Researcher: A methionine on a loop of HypA, an archaeal hydrogenase maturation factor, lies against the framework of our starting nanobody.

The target is: MHDAVIAKSILRDLEQYGSIKKAYLEIGELFGIEPDHLLEHLKEVSDIEFDVVQSKSEVICKDCKFKGQANITMRMHDFVLYDCPKCGSSVEVIKGDKIIIVKVEK

The starting binder is: DVQLVESGGGSVQAGGSLRLSCAASGKLSNIKAVGWFRQAPGKEREGVAAGFVRRRTFYYADSVKGRFTVSLDNAENTVYLQMNSLKPEDTALYYCAAELPRSDNYDYPDNADYWGQGTQVTVSS

Here is the predicted structure of the unmutated complex.
């Protein structure tokens, strides 16, 4: 269900490009879906070829001023538990919590 | 280091409840984060609930949200998973896992995962 909603949203966003053969997606490591799971669902509902890669996060800790990749504490099916790798406090996400369409091919 | 031992699994009819326990070999205050994971036969292991011990903030997978609840008992050094409104698709081997705080002796944190051996939950229709 959750993966299907995400896949449908991606396909809706791709409509702006017209008829395409292949799309390249980037999934932030803090987004709560595994690349292989998303790809599997996309194949079920579309003939478009997908290339899906995972990207590193960038976070800022207001407590200790750390800036860099988040510490991933635990990865769940639908979400990721993460914090500051220096002090363990909550962090503000600069990037790595979204799915991005990198490019398309016709 | 910490050892984790799960218990409380068993067989139950759909709609029933079970409470799983995860007994830790040390104080819960020395644990940074805890999580509950499950693995059904032929499937990949999936996390169903996790959170930070000190902040007492817990998060749940959509498939169990509203039905499962994590709680802590510091006196017994035990983490619980209360499972209500159980469904056949909840049938799995359930594990608890913990992450400890990083040592100040390192320049940056390492991931440290400690896992129990699991307890079986079987939900019949």
């Amino acid at each position: 269900m959750h993966d299907a909603v995400i896949a449908k949203s991606i396909l809706r966003d791709l409509e702006q490009y017209g008829s395409i053969k292949k799309a390249y997606l980037e999934i932030g490591e803090l987004f709560g879906i595994e690349p292989d799971h998303l790809l599997e669902h996309l194949k079920e509902v579309s003939d478009i070829e997908f290339d899906v890669v995972q990207s590193k996060s960038e976070v800022i800790c207001k407590d200790c001023k750390f800036k860099g990749q988040a510490n991933i504490t635990m990865r769940m099916h639908d979400f990721v538990l993460y914090d500051c790798p220096k002090c363990g406090s909550s962090v503000e996400v600069i990037k790595g919590d979204k799915i991005i369409i990198v490019k398309v091919e016709k | 280091d910490v050892q984790l031992v799960e218990s409380g699994g068993g067989s139950v009819q759909a709609g029933g409840s079970l409470r799983l326990s995860c007994a830790a070999s040390g104080k819960l205050s020395n644990i940074k984060a805890v999580g509950w994971f499950r693995q059904a036969p032929g499937k990949e292991r999936e996390g169903v609930a996790a959170g930070f011990v000190r902040r007492r903030t817990f998060y749940y997978a959509d498939s169990v949200k509203g039905r499962f609840t994590v709680s802590l008992d510091n006196a017994e050094n035990t983490v619980y998973l209360q499972m209500n409104s159980l469904k056949p698709e909840d049938t799995a081997l359930y594990y608890c896992a913990a992450e400890l705080p990083r040592s100040d002796n390192y320049d940056y944190p390492d991931n440290a995962d400690y896992w129990g051996q699991g307890t079986q939950v079987t939900v019949s229709s």

Modeller: That is target M76, which meets binder F37 and A50. Numbering is sequential along each chain, not an antibody scheme. All structures and binding effects here are computed and await experimental testing.

Researcher: Each step modifies the parent, the best binder so far. What do A33F, Y59M and P109L do?

Modeller: In CDR1, A33 grazes target T73, M74 and L81. In CDR2, Y59 rests on target F79 and L81, while CDR3's P109 has no stable contact. The result is a large predicted loss, with no reliable placement of the binder. Crowding at 33 or losing the ring at 59 could be responsible.

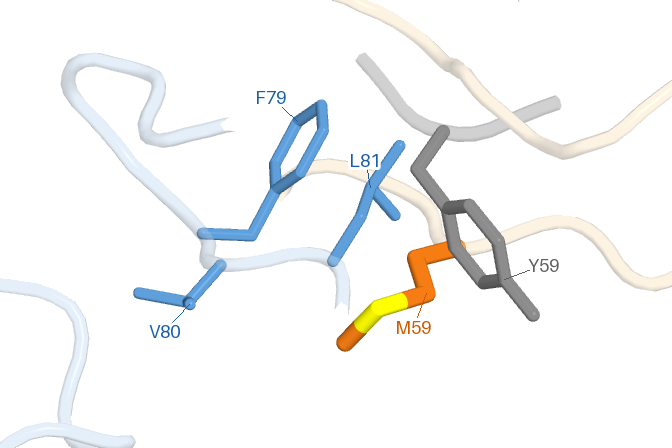
Y59M beside target F79 and L81, with the old side chain gray, the new one orange and target residues blue. Here and below, any dashes link polar atoms that lie close in one sampled model; only those that persist from model to model count as bonds in the text.

Researcher: And V34G, F52L and R102E?

Modeller: F52 in CDR2 lies against target L81 and D83. V34 brushes target M74, and R102 brushes target N71. The trio is predicted to weaken binding. No dependable complex emerges, so the cause stays open.

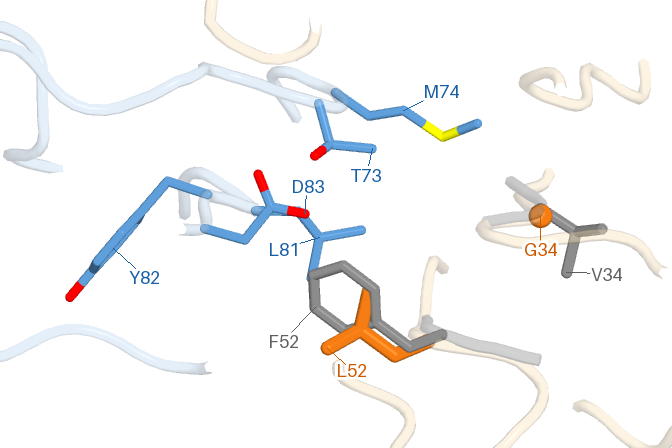
F52L and V34G, laid onto the parent's pose, near target M74, L81 and D83.

Researcher: What about G51M alone?

Modeller: G51 in CDR2 only skims target L81. Methionine brings a predicted loss and an uncertain binding position, perhaps because there is little room for a side chain.

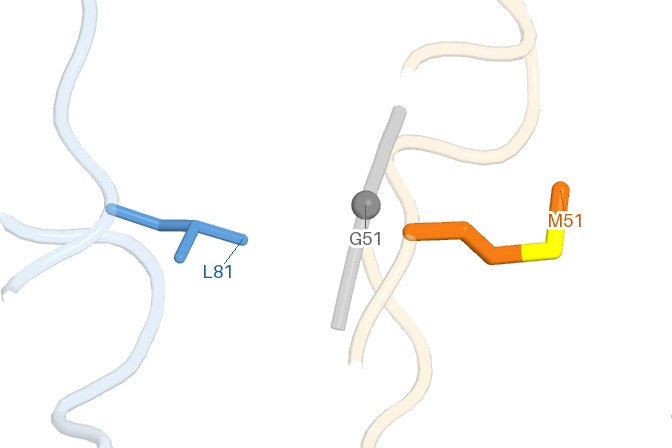
G51M beside target L81.

Researcher: How do R102G and Y106T fare?

Modeller: Both are in CDR3, where R102 just reaches target N71 and Y106 has no lasting contact. They give a large predicted gain and enter the parent. Neither new residue holds the target steadily, so contacts don't explain it.

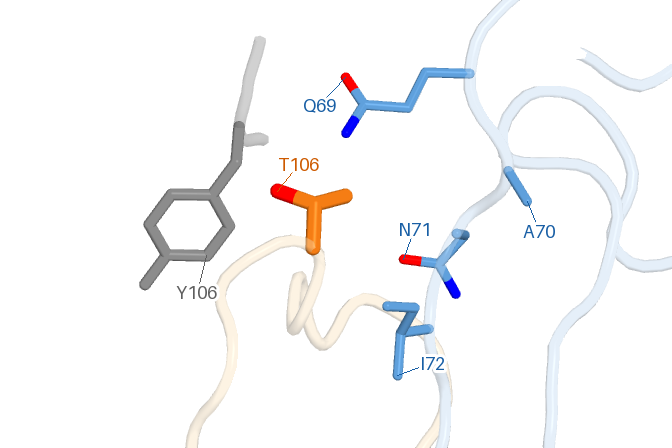
Y106T near target Q69 to I72, with the old binder laid onto the new pose.

Researcher: What follows from A33Y, Y59L and D107L?

Modeller: A33 still grazes target T73, M74 and L81, Y59 covers target F79 and L81, and D107 in CDR3 has no regular partner. Binding is predicted to weaken sharply, leaving no trustworthy pose. As in the first step, added bulk at 33 accompanies ring removal at 59, and either could matter.

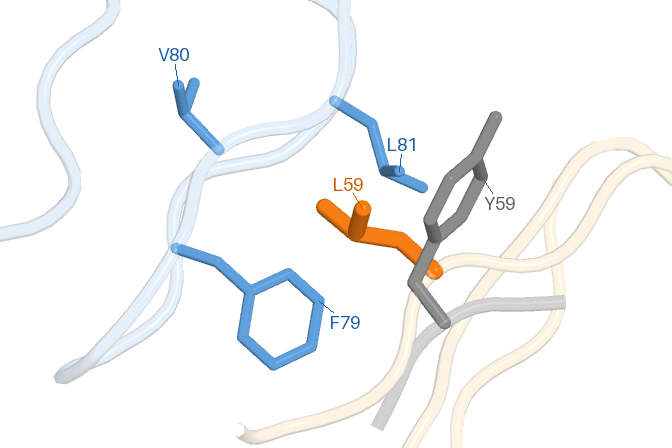
Y59L beside target F79 and L81.

Researcher: And R55S, N105L and D110E?

Modeller: R55 in CDR2 hydrogen-bonds to the backbone of target G88, and N105 in CDR3 to that of target T73. D110 has no stable contact. The predicted loss is large, and the complex is unresolved. Leucine's side chain cannot hydrogen-bond and serine may be too short, so both links may be lost.

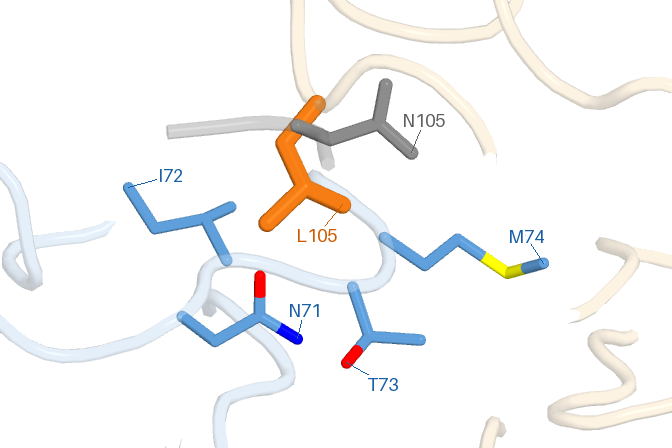
N105L beside target N71 to M74.

Researcher: What of R54S, D104P and D107N?

Modeller: None of these loop residues consistently touches the target, and predicted binding is essentially unchanged. N107 brushes target R75, binder N105 meets target I72, and binder D62 hydrogen-bonds to target H2, apparently to little effect. The parent stays.

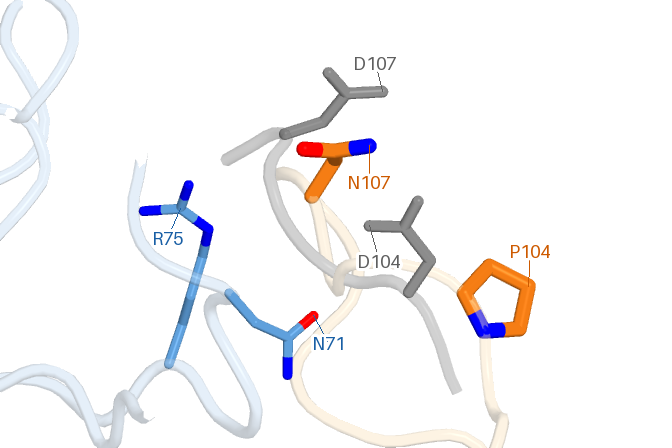
D107N and D104P with target N71 and R75.

Researcher: What does P101Y do?

Modeller: P101 in CDR3 has no lasting target contact. The prediction stays about level, so the replacement is not kept. Binder D62 again bonds to target H2, but the tyrosine itself finds no partner.

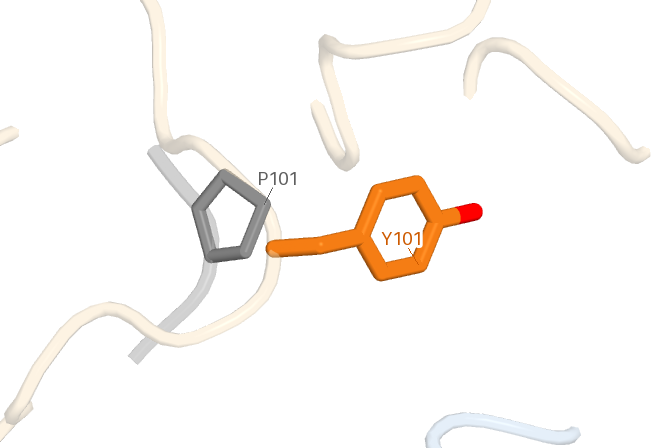
P101Y, with no target residue near enough to draw.

Researcher: And A50I?

Modeller: A50 in CDR2 sits against target M76 and F79. Isoleucine is predicted to weaken binding greatly, with no credible docking. Although the surroundings are hydrophobic, a branched side chain probably doesn't fit.

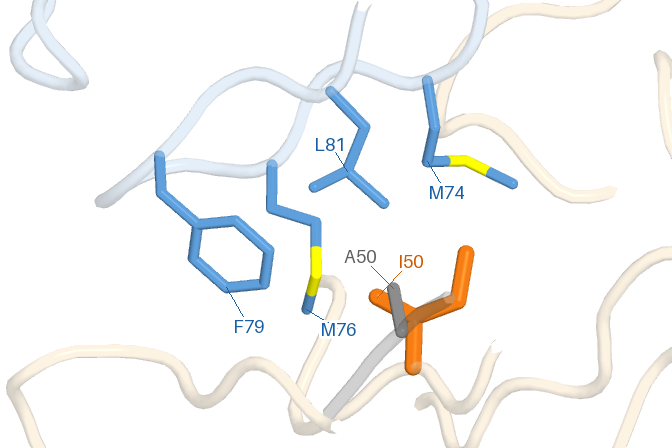
A50I among target M74, M76, F79 and L81.

Researcher: How about E99R?

Modeller: E99 in CDR3 leans on target T73. Reversing its charge yields a predicted gain, and this becomes the parent. Arginine keeps the contact and adds a hydrogen bond to that threonine's backbone, while binder D104 engages target N71. Unlike glutamate, arginine can donate to a backbone carbonyl, which may explain the benefit.

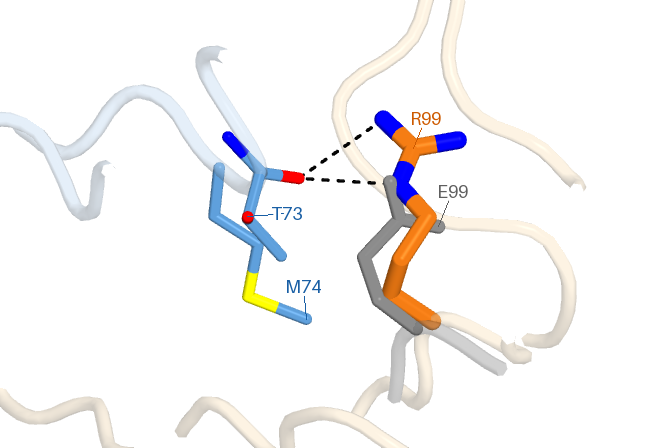
E99R beside target T73 and M74.

Researcher: What happens with Y59F, D110E and A112V?

Modeller: Y59 lies on target F79 and L81, D110 lacks a steady partner, and A112 in CDR3 skims target M74. Together they are predicted to strengthen binding, and all three carry forward. F59 keeps both contacts, E110 forms a backbone-to-backbone hydrogen bond with target R75, and V112 settles against target M74. Binder N111 also bonds to the backbone of target I72, though the R99 and D104 hydrogen bonds disappear. Better hydrophobic packing and backbone pairing may both help, but no replacement is isolated.

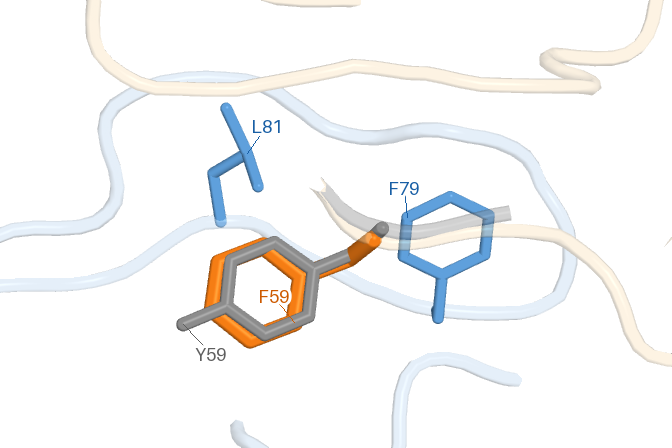
Y59F beside target F79 and L81.

Researcher: And P109E with V112E?

Modeller: P109 lightly touches target R75, and V112 presses on target M74. This step is a predicted loss. Neither glutamate holds a contact, and binder E110 loses its backbone bond. A charge probably suits the methionine's nonpolar surface poorly, though removing proline could also loosen the loop.

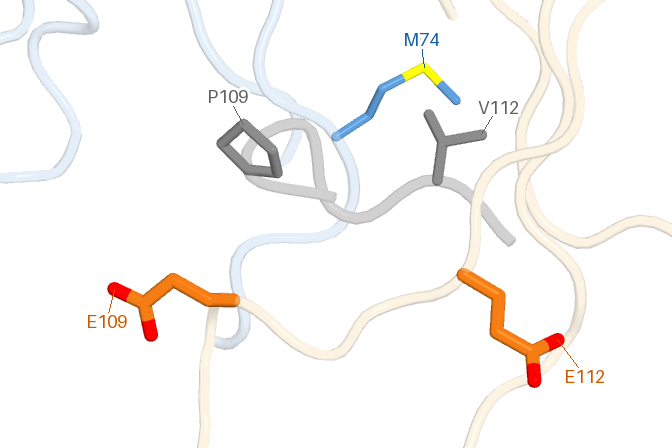
V112E and P109E with target M74.

Researcher: What about G35Y and F52L?

Modeller: G35 in CDR1 grazes target M74 and M76, while F52 now spans target T73, L81 and D83. A large predicted loss follows, without a reliable pose. Tyrosine may crowd the methionines, and leucine may cover less than the ring.

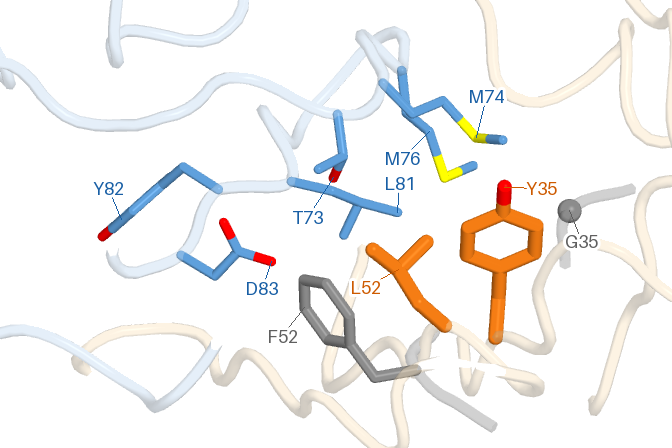
F52L and G35Y near target M74, M76, L81 and D83.

Researcher: And F52L paired with F59W?

Modeller: F52 has those same three partners, and F59 rests on target F79 and L81. The pair is predicted to weaken binding substantially. W59 retains both contacts, whereas L52 merely brushes target T73. That points toward the leucine, without clearing the tryptophan.

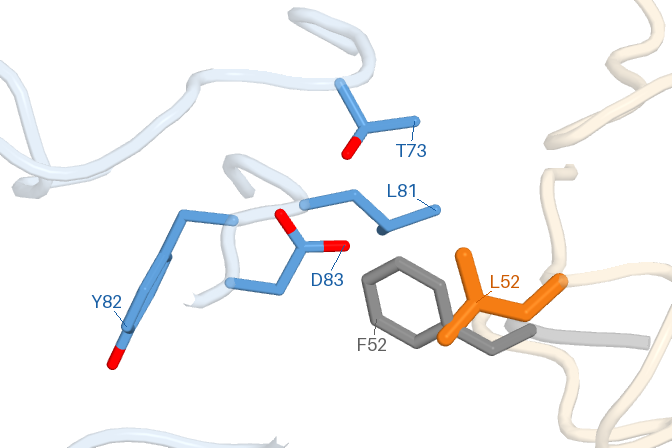
F52L beside target T73, L81 and D83.

Researcher: What does A97P do?

Modeller: A97, at the base of CDR3, just reaches target M74. Proline causes a large predicted loss. Its own contact remains light, but binder V112 comes away from that methionine and binder A50 shifts from target L81 to F79. Proline may distort the strand supporting the loop.

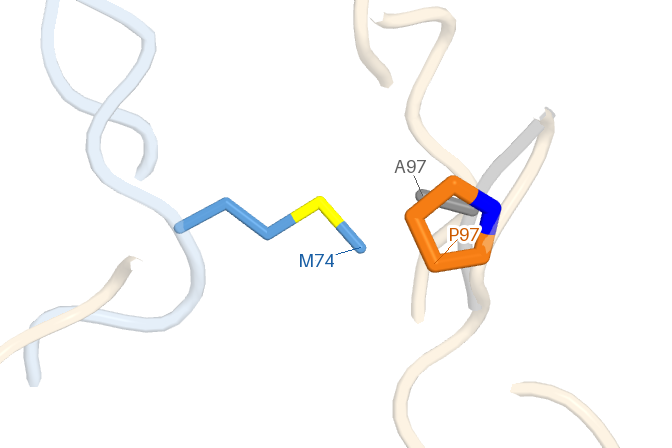
A97P beside target M74.

Researcher: And A33Y by itself?

Modeller: A33 lightly meets target T73, M74 and L81. The predicted loss is large, even though tyrosine packs against all three and hydrogen-bonds to target D83. Binder K32 loses both its salt bridge to that aspartate and its contact with target T73, so the ring seems to displace more valuable interactions than it supplies.

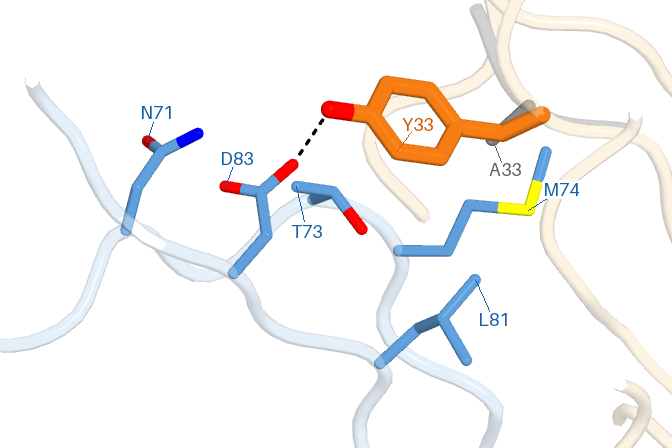
A33Y among target T73, M74, L81 and D83.

Researcher: Which design is best overall?

Modeller: The one carrying Y59F, E99R, R102G, Y106T, D110E and A112V, a large predicted gain over the start, with a confidently modelled interface.

Its sequence is: DVQLVESGGGSVQAGGSLRLSCAASGKLSNIKAVGWFRQAPGKEREGVAAGFVRRRTFFYADSVKGRFTVSLDNAENTVYLQMNSLKPEDTALYYCAARLPGSDNTDYPENVDYWGQGTQVTVSS

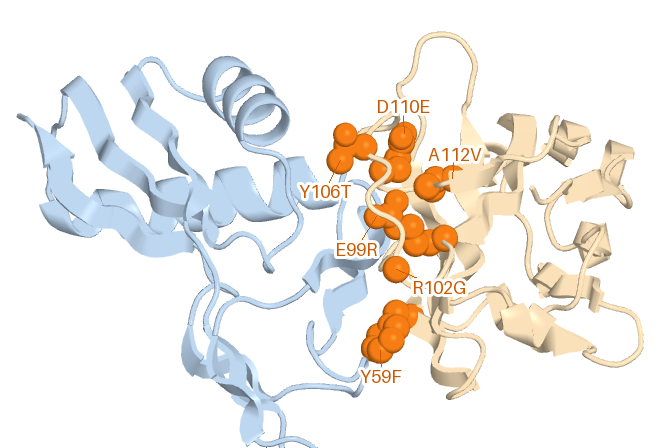
The final complex, with the target pale blue, the binder pale orange and side chains that differ from the start as orange spheres.

Researcher: So what does this target want from a binder?

Modeller: The predictions favor nonpolar cover for target M74, M76, F79 and L81, supplied by phenylalanines at binder positions 37, 52 and 59, alanine at 50 and valine at 112. Around that core, binder K32 pairs with target D83, R55 reaches the target backbone, and R99 lies on target T73. Binder G47 and E110 add backbone-to-backbone bonds. Glycine at 102 and threonine at 106 are favored as a pair, for reasons the contacts leave unclear.

The predictions argue against bulk at binder positions 33, 50 and 51, and against proline at 97. Less certainly, since these come with other replacements, they disfavor tyrosine at 35, leucine at 52, a nonaromatic residue at 59 and a negative charge at 112.